The target was phosphoglycolate phosphatase from Hyphomicrobiaceae.

Target sequence: MVRAVVFDLDGTLIDSALDIHAAANRVLREQGLTELDLPTLKSFVGEGVRVLMQRCLDHAHASTSPEDIQQAVAHFLEIYAEDPAKHTVIYPGVQDLLAKLQSRGDRLGICTNKPEAITRTVLKDLGLTSTFRVVVGGDTLPTRKPDPSGLLATIAQLGSKPDETIYVGDSEVDAATAQAAGVKFVLFTKGYRKSPVASIPHWRAHDTFAEIESALITNDATANG

Starting minibinder sequence: MTKEKFFELLAWLVKQFKEGLLTGEQVLYIMEKLIEYNSKVKGEDVSDGKEDYEEVKKYLESQ

Co-folded model of the target and the binder:
């Protein structure tokens, strides 16, 4: 049986907020704009770099013409790509889960709104290059989450189907993506969500990767098929 | 979704098909879900997307 397990990256597998915050604030500082504190910047993460930078510029009361946003995006990416995992850490229990899923023959993929090339650099820096058979980033397709096409392409390239796949994410965007794709959604509750857990549609919700492991491995009835 | 964005996605999907990374059935399935999402979730007019879906379906069935 070929089960797929697909993951969001930022706020799910990794805590990347410090590196994103540093890069975004450097863009703001070099434009003479007020820098943002970490909680505010973190609340802007999850919908892709353009939305992130538009929110940063709006918050700093700067011009947000399409051209201004595009320039800020290009500048952010240039800075962030230099050392994207400098302070980024893997959440506790993630590496153990990934190893156990692979040993069971599960096929693993990433579906993120982070740009694909930067995603691959972060995976390499964290020692996860060979773990994920398929990586879909925010610029791999012309669409981004919550549009389901990226997740569906990830599943298909893994050789699986939506009803044989579990999607693990941390936010409202991930829940909407899974719903649109018809995929079971596991909510990791300690990432970057802004809403109460009860208001985010999910199959399961867990505070730790040890609990997620139990849900995916110990109690997974599809593993017996 | 704009007509241009839909066409870009279609071109990307057909490229994956030609490279052997997606089957014709997978391409059509993804297009169906994209149309459903844009119609039901975003409330957009998907008439052009439905026409392109039928053209791609005919093309893939002829292969």
């Amino acid at each position: 049986m070929v089960r797929a397990v697909v993951f969001d990256l930022d706020g799910t597998l990794i805590d990347s907020a410090l590196d994103i915050h540093a890069a975004a604030n450097r863009v703001l500082r070099e434009q003479g704009l007020t820098e943002l504190d970490l909680p505010t910047l973190k609340s802007f993460v999850g919908e892709g770099v353009r939305v992130l930078m538009q929110r940063c510029l709006d918050h700093a009361h700067a011009s947000t013409s399409p051209e201004d946003i595009q320039q800020a995006v290009a500048h952010f990416l240039e800075i962030y790509a230099e050392d994207p995992a400098k302070h980024t850490v893997i959440y506790p229990g993630v590496q153990d889960l990934l190893a156990k899923l692979q040993s069971r023959g599960d096929r693993l993929g990433i579906c993120t709104n982070k740009p694909e090339a930067i995603t691959r650099t972060v995976l390499k820096d964290l020692g996860l290059t060979s773990t994920f058979r398929v990586v879909v980033g925010g610029d791999t397709l012309p669409t981004r989450k919550p549009d389901p096409s990226g997740l569906l392409a990830t599943i298909a390239q893994l050789g699986s189907k939506p009803d044989e796949t579990i999607y693990v994410g941390d936010s409202e965007v991930d829940a909407a993506t899974a719903q649109a794709a018809g995929v079971k959604f596991v909510l990791f509750t300690k990432g970057y969500r802004k809403s109460p857990v009860a208001s985010i549609p999910h199959w399961r919700a867990h505070d730790t990767f040890a609990e997620i492991e139990s849900a995916l491995i110990t109690n997974d009835a599809t593993a017996n098929g | 979704m704009t007509k241009e964005k839909f066409f870009e996605l279609l071109a990307w999907l057909v490229k994956q098909f030609k490279e052997g990374l997606l089957t014709g059935e997978q391409v059509l399935y993804i297009m169906e879900k994209l149309i459903e999402y844009n119609s039901k979730v975003k409330g957009e007019d998907v008439s052009d997307g439905k026409e392109d879906y039928e053209e791609v379906k005919k093309y893939l069935e002829s292969q």

All structures and binding effects described here came from computation rather than measurement.

The first variant changed Lys33 to Trp in the binder's second helix and ranked about the same as the start. Lysine had rested against target Leu152. Tryptophan kept that contact, reached target Ala181 and Gly182, and hydrogen-bonded to the backbone of Ala180. The added contacts brought no clear predicted benefit, so the start remained the working design.

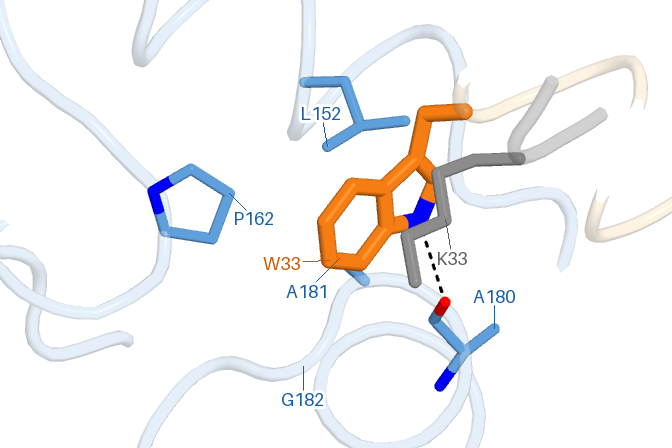
Binder Lys33 (gray) to Trp (orange), with target Leu152, Pro162, Ala180, Ala181 and Gly182 in blue. Dashes in these pictures mark polar contacts in a single prediction; only those that persist from model to model count as bonds in the text.

Changing Leu9 to Phe, in the first helix, was predicted to be damaging. Leucine had fitted against target Leu141, Pro142 and Ser149, whereas the variant could not be placed reliably on the target. The larger, rigid ring may have been difficult to accommodate there.

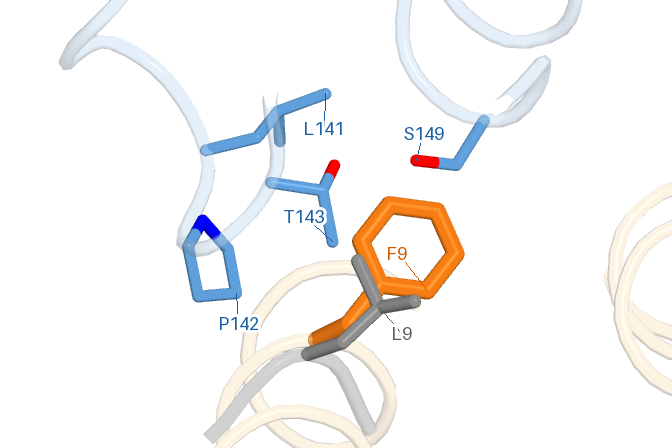
Leu9 to Phe, with target Leu141, Pro142, Thr143 and Ser149.

The Trp12 to Leu variant, also altered in the first helix, ranked worse. Tryptophan had hydrogen-bonded to the backbone of target Thr140 and lain against Leu141 and Ala153. A leucine side chain cannot form that bond, but the variant's position was too uncertain to establish this as the cause.

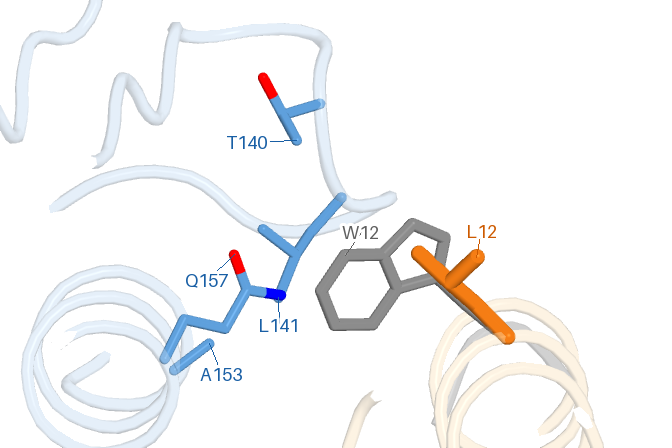
Trp12 to Leu, overlaid on the working design's pose, with target Thr140, Leu141, Ala153 and Gln157.

With Tyr37 changed to Arg in the second helix, predicted affinity fell. Tyrosine had covered target Asp147, Pro148 and Ala180. Arginine could in principle pair with the aspartate, but no dependable structure emerged to support this, and a flexible chain was probably a poor replacement for a ring against proline.

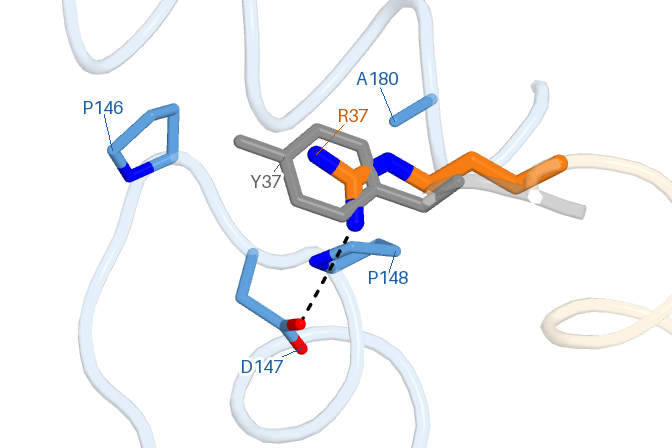
Tyr37 to Arg, with target Pro146, Asp147, Pro148 and Ala180.

Changing Tyr37 to Glu made the design less likely to bind, by the model. Its placement was also uncertain, although glutamate would remove the ring and could put a negative charge near target Asp147. Because both charges fared poorly, lost tyrosine packing was the simpler inference.

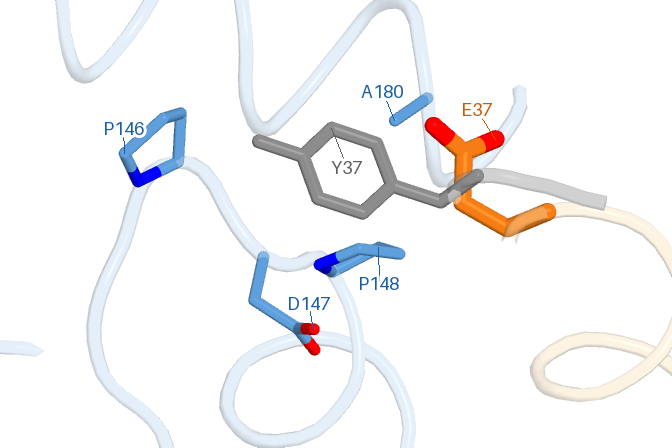
Tyr37 to Glu, with target Pro146, Asp147, Pro148 and Ala180.

The Ile30 to Leu substitution in the second helix gave a variant predicted to bind worse. Isoleucine had contacted target Leu152, while the leucine variant had no well-defined binding arrangement. These side chains are equal in size and both nonpolar, suggesting that their branching mattered.

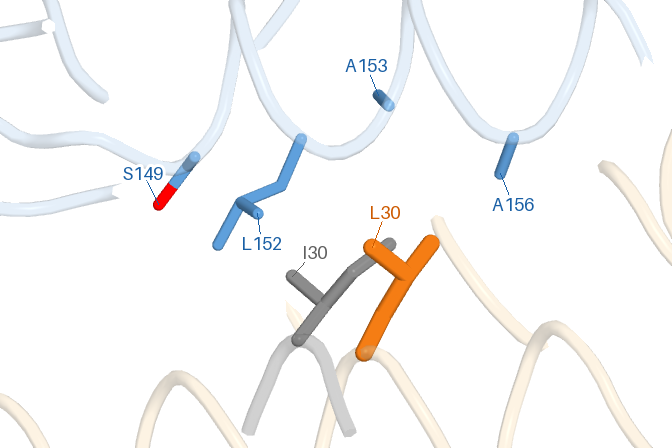
Ile30 to Leu, with target Ser149, Leu152, Ala153 and Ala156.

When Gln26 was changed to Asn, early in the second helix, the variant ranked far better. Glutamine had touched target Ala156 and hydrogen-bonded to its backbone. Asparagine, shorter by one methylene group, retained the contact without the bond. It may have let the helix settle more comfortably, although the contacts alone did not explain so large a gain. This variant became the working design.

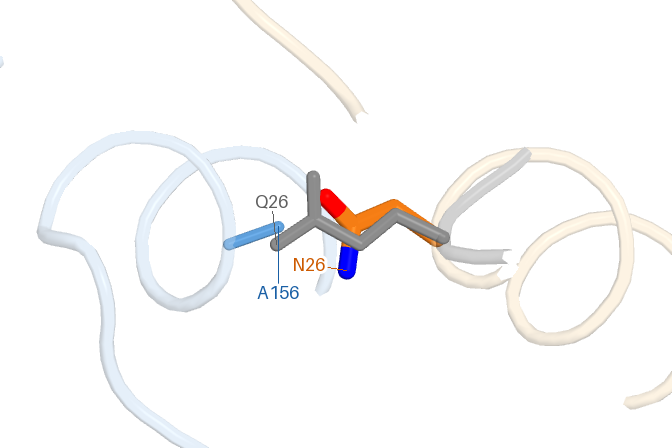
Gln26 to Asn, with target Ala156.

Changing Leu10 to Gly in the first helix was predicted to be advantageous. Neither residue made a persistent contact with the target, but binder Met1 now met target Thr143. Glycine usually destabilizes helices, so the benefit was presumably indirect, perhaps a small adjustment of the amino-terminal end. Gly10 was carried forward with Asn26.

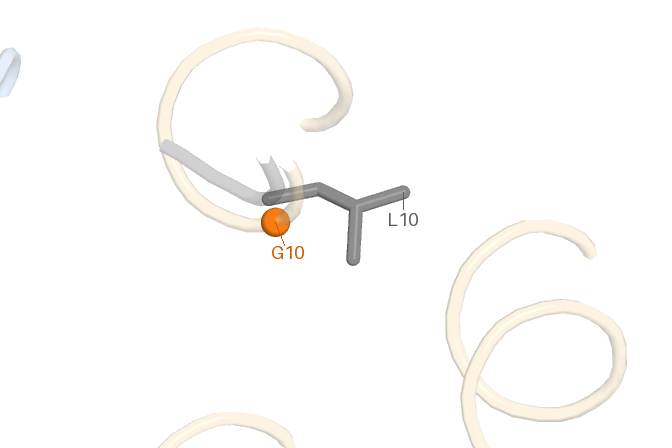
Leu10 to Gly, with no target residue near enough to be drawn.

After Leu9 was changed to Arg, predicted affinity fell sharply. In the working design, leucine had lain against target Leu141 and Pro142. Arginine instead contacted Pro142 and Thr143 and formed a salt bridge with target Asp147. Meanwhile, binder Trp12 gained contact with target Pro142, binder Lys5 lost its hydrogen bond to that proline's backbone, and binder Met1 left target Thr143. The salt bridge apparently could not compensate for putting a long, charged group in a largely nonpolar site.

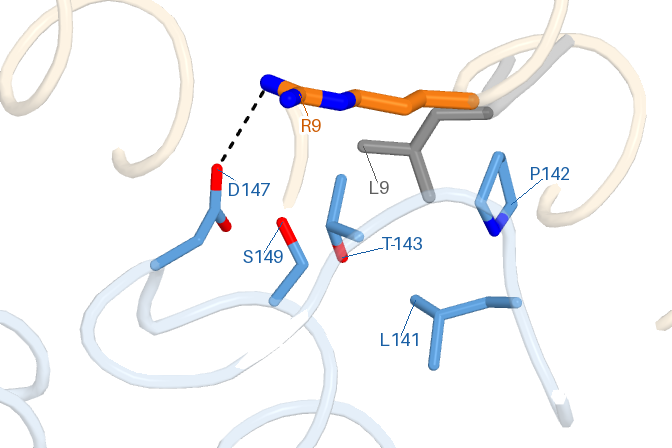
Leu9 to Arg, with target Leu141, Pro142, Thr143, Asp147 and Ser149.

The Trp12 to Ser substitution was predicted to be tolerated, with no clear change in rank. Serine lost the bond to target Thr140 and the contact with Ala153, and only grazed Leu141 and Pro142. Binder Met1 also left target Thr143, but binder Gln16 gained a hydrogen bond to target Gln157, which may have offset these losses. Tryptophan thus appeared dispensable in this background, which differed from the one used for the leucine variant. The working design nevertheless retained Trp12.

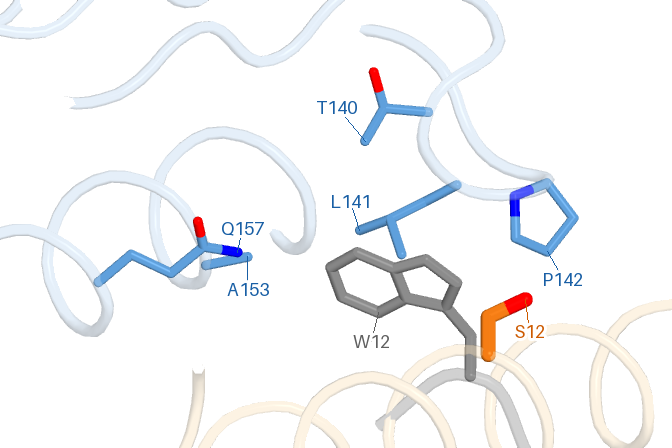
Trp12 to Ser, with target Thr140, Leu141, Pro142, Ala153 and Gln157.

The variant changing Tyr29 to Leu in the second helix was predicted to bind far worse. Tyrosine had reached target Leu152, whereas leucine made no lasting contact with the target. Nonpolar character alone seemed insufficient without the reach of the aromatic ring.

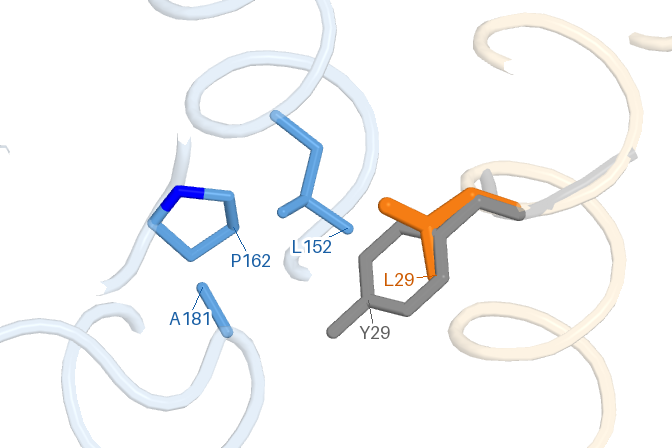
Tyr29 to Leu, with target Leu152, Pro162 and Ala181.

With Leu21 changed to Arg, in the loop between the binder's helices, the design ranked worse. Both side chains lay against target Gln157, and arginine added no hydrogen bond. The contacts therefore offered no clear explanation for the decline.

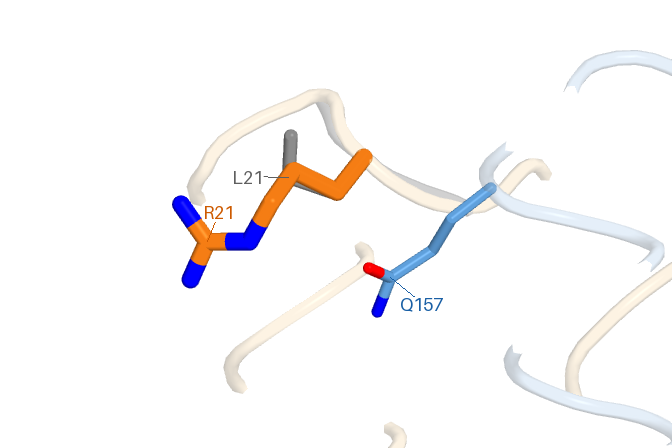
Leu21 to Arg, with target Gln157.

Changing Tyr37 to His was predicted to be severely damaging. Tyrosine had spanned target Pro146, Asp147, Pro148 and Ala180, but histidine retained only Pro148 and Ala180. Binder Leu9 also lost contact with target Leu141. Together with the arginine and glutamate variants, this suggested that the patch favored a broad aromatic surface, which the smaller, more polar ring did not supply.

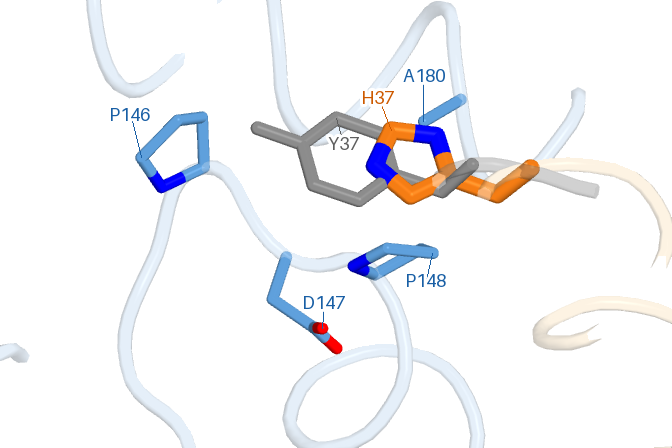
Tyr37 to His, with target Pro146, Asp147, Pro148 and Ala180.

The Leu9 to Asp variant was much less likely to bind, by the model. Aspartate gave up leucine's contacts with target Leu141 and Pro142 and sat against Thr143, hydrogen-bonding to its backbone and side chain and to target Ser149. Binder Lys5 lost its bond to the backbone of target Pro142. As with arginine, the new polar interactions probably did not repay the lost nonpolar packing and the cost of drawing a charge out of water.

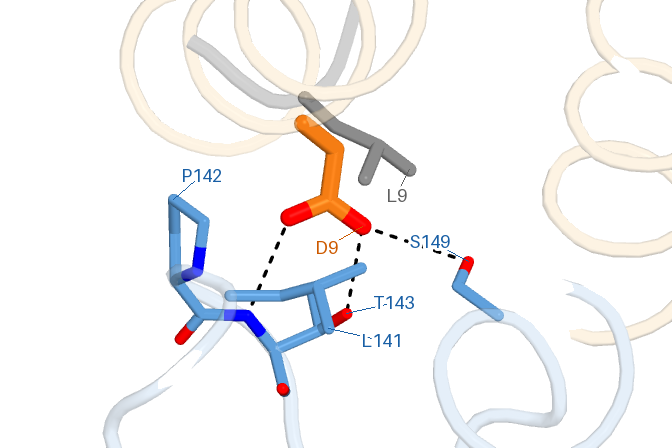
Leu9 to Asp, with target Leu141, Pro142, Thr143 and Ser149.

When Ile30 was changed to Phe, the variant ranked far worse. Isoleucine had nestled among Ser149, Leu152 and Ala153 on a target helix, and no trustworthy complex was obtained with phenylalanine. Alongside the leucine result, this pointed to a close fit that was sensitive to both bulk and shape.

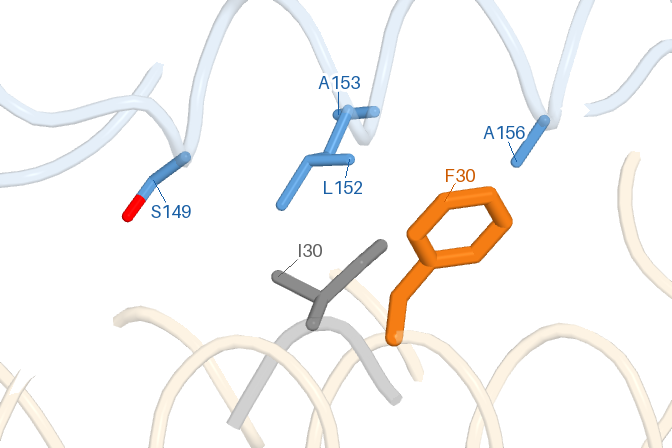
Ile30 to Phe, with target Ser149, Leu152, Ala153 and Ala156.

With Leu34 changed to Asn in the second helix, predicted affinity rose. Leucine had only brushed the polar target residues Thr143, Asp147 and Ser149. Asparagine hydrogen-bonded to Asp147, and binder Asn38, one helical turn away, now did so too. Neutral amides appeared to suit this carboxylate well enough to outweigh losses elsewhere: binder Lys5 no longer bonded to the backbone of target Pro142, and binder Leu9 no longer touched target Leu141. The substitution was kept.

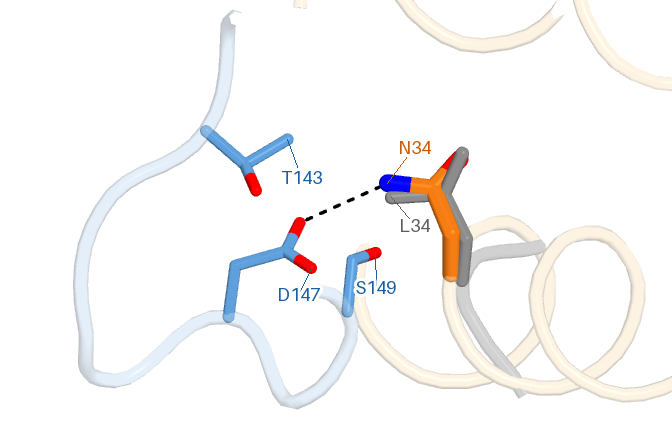
Leu34 to Asn, with target Thr143, Asp147 and Ser149.

The best design overall combined Leu10 to Gly, Gln26 to Asn and Leu34 to Asn. It ranked far better than the start, and its interface was predicted with confidence.

Final sequence: MTKEKFFELGAWLVKQFKEGLLTGENVLYIMEKNIEYNSKVKGEDVSDGKEDYEEVKKYLESQ

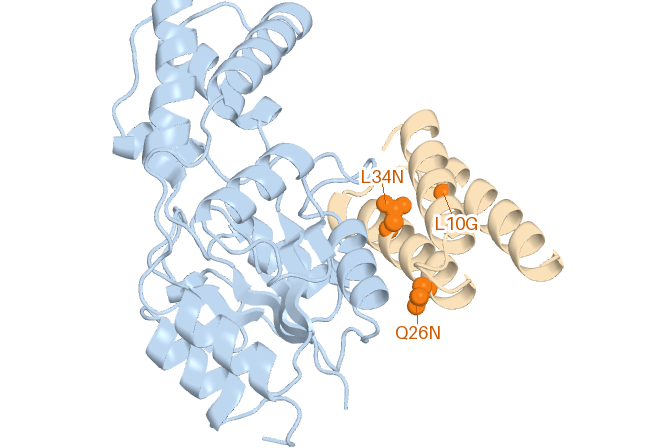
The final complex, with the target in pale blue, the binder in pale orange and the side chains that differ from the start as orange spheres.

Overall, the predictions favored a binder with closely fitted nonpolar and aromatic side chains along the target's stretch from Thr140 to Gln157. Binder Leu9 served best beside target Pro142, branched Ile30 and aromatic Tyr29 at target Leu152, and the broad ring of Tyr37 over target Pro146, Pro148 and Ala180. Short, neutral amides were preferred at binder position 26, beside target Ala156, and at position 34, which joined Asn38 in hydrogen-bonding to target Asp147. The binder's loop leucines, Leu21 and Leu22, covered target Gln157, while Gly10 seemed to help indirectly. Position 33 tolerated tryptophan, and position 12 tolerated serine, although leucine there had ranked worse in the starting background.

The predictions disfavored charged replacements at binder positions 9, 21 and 37, phenylalanine at 9 or 30, leucine at 29 or 30, and histidine at 37. Added hydrogen bonds were favored where they replaced a marginal contact at a polar patch, but neither hydrogen bonds nor a salt bridge made up for displacing a well-fitted nonpolar side chain.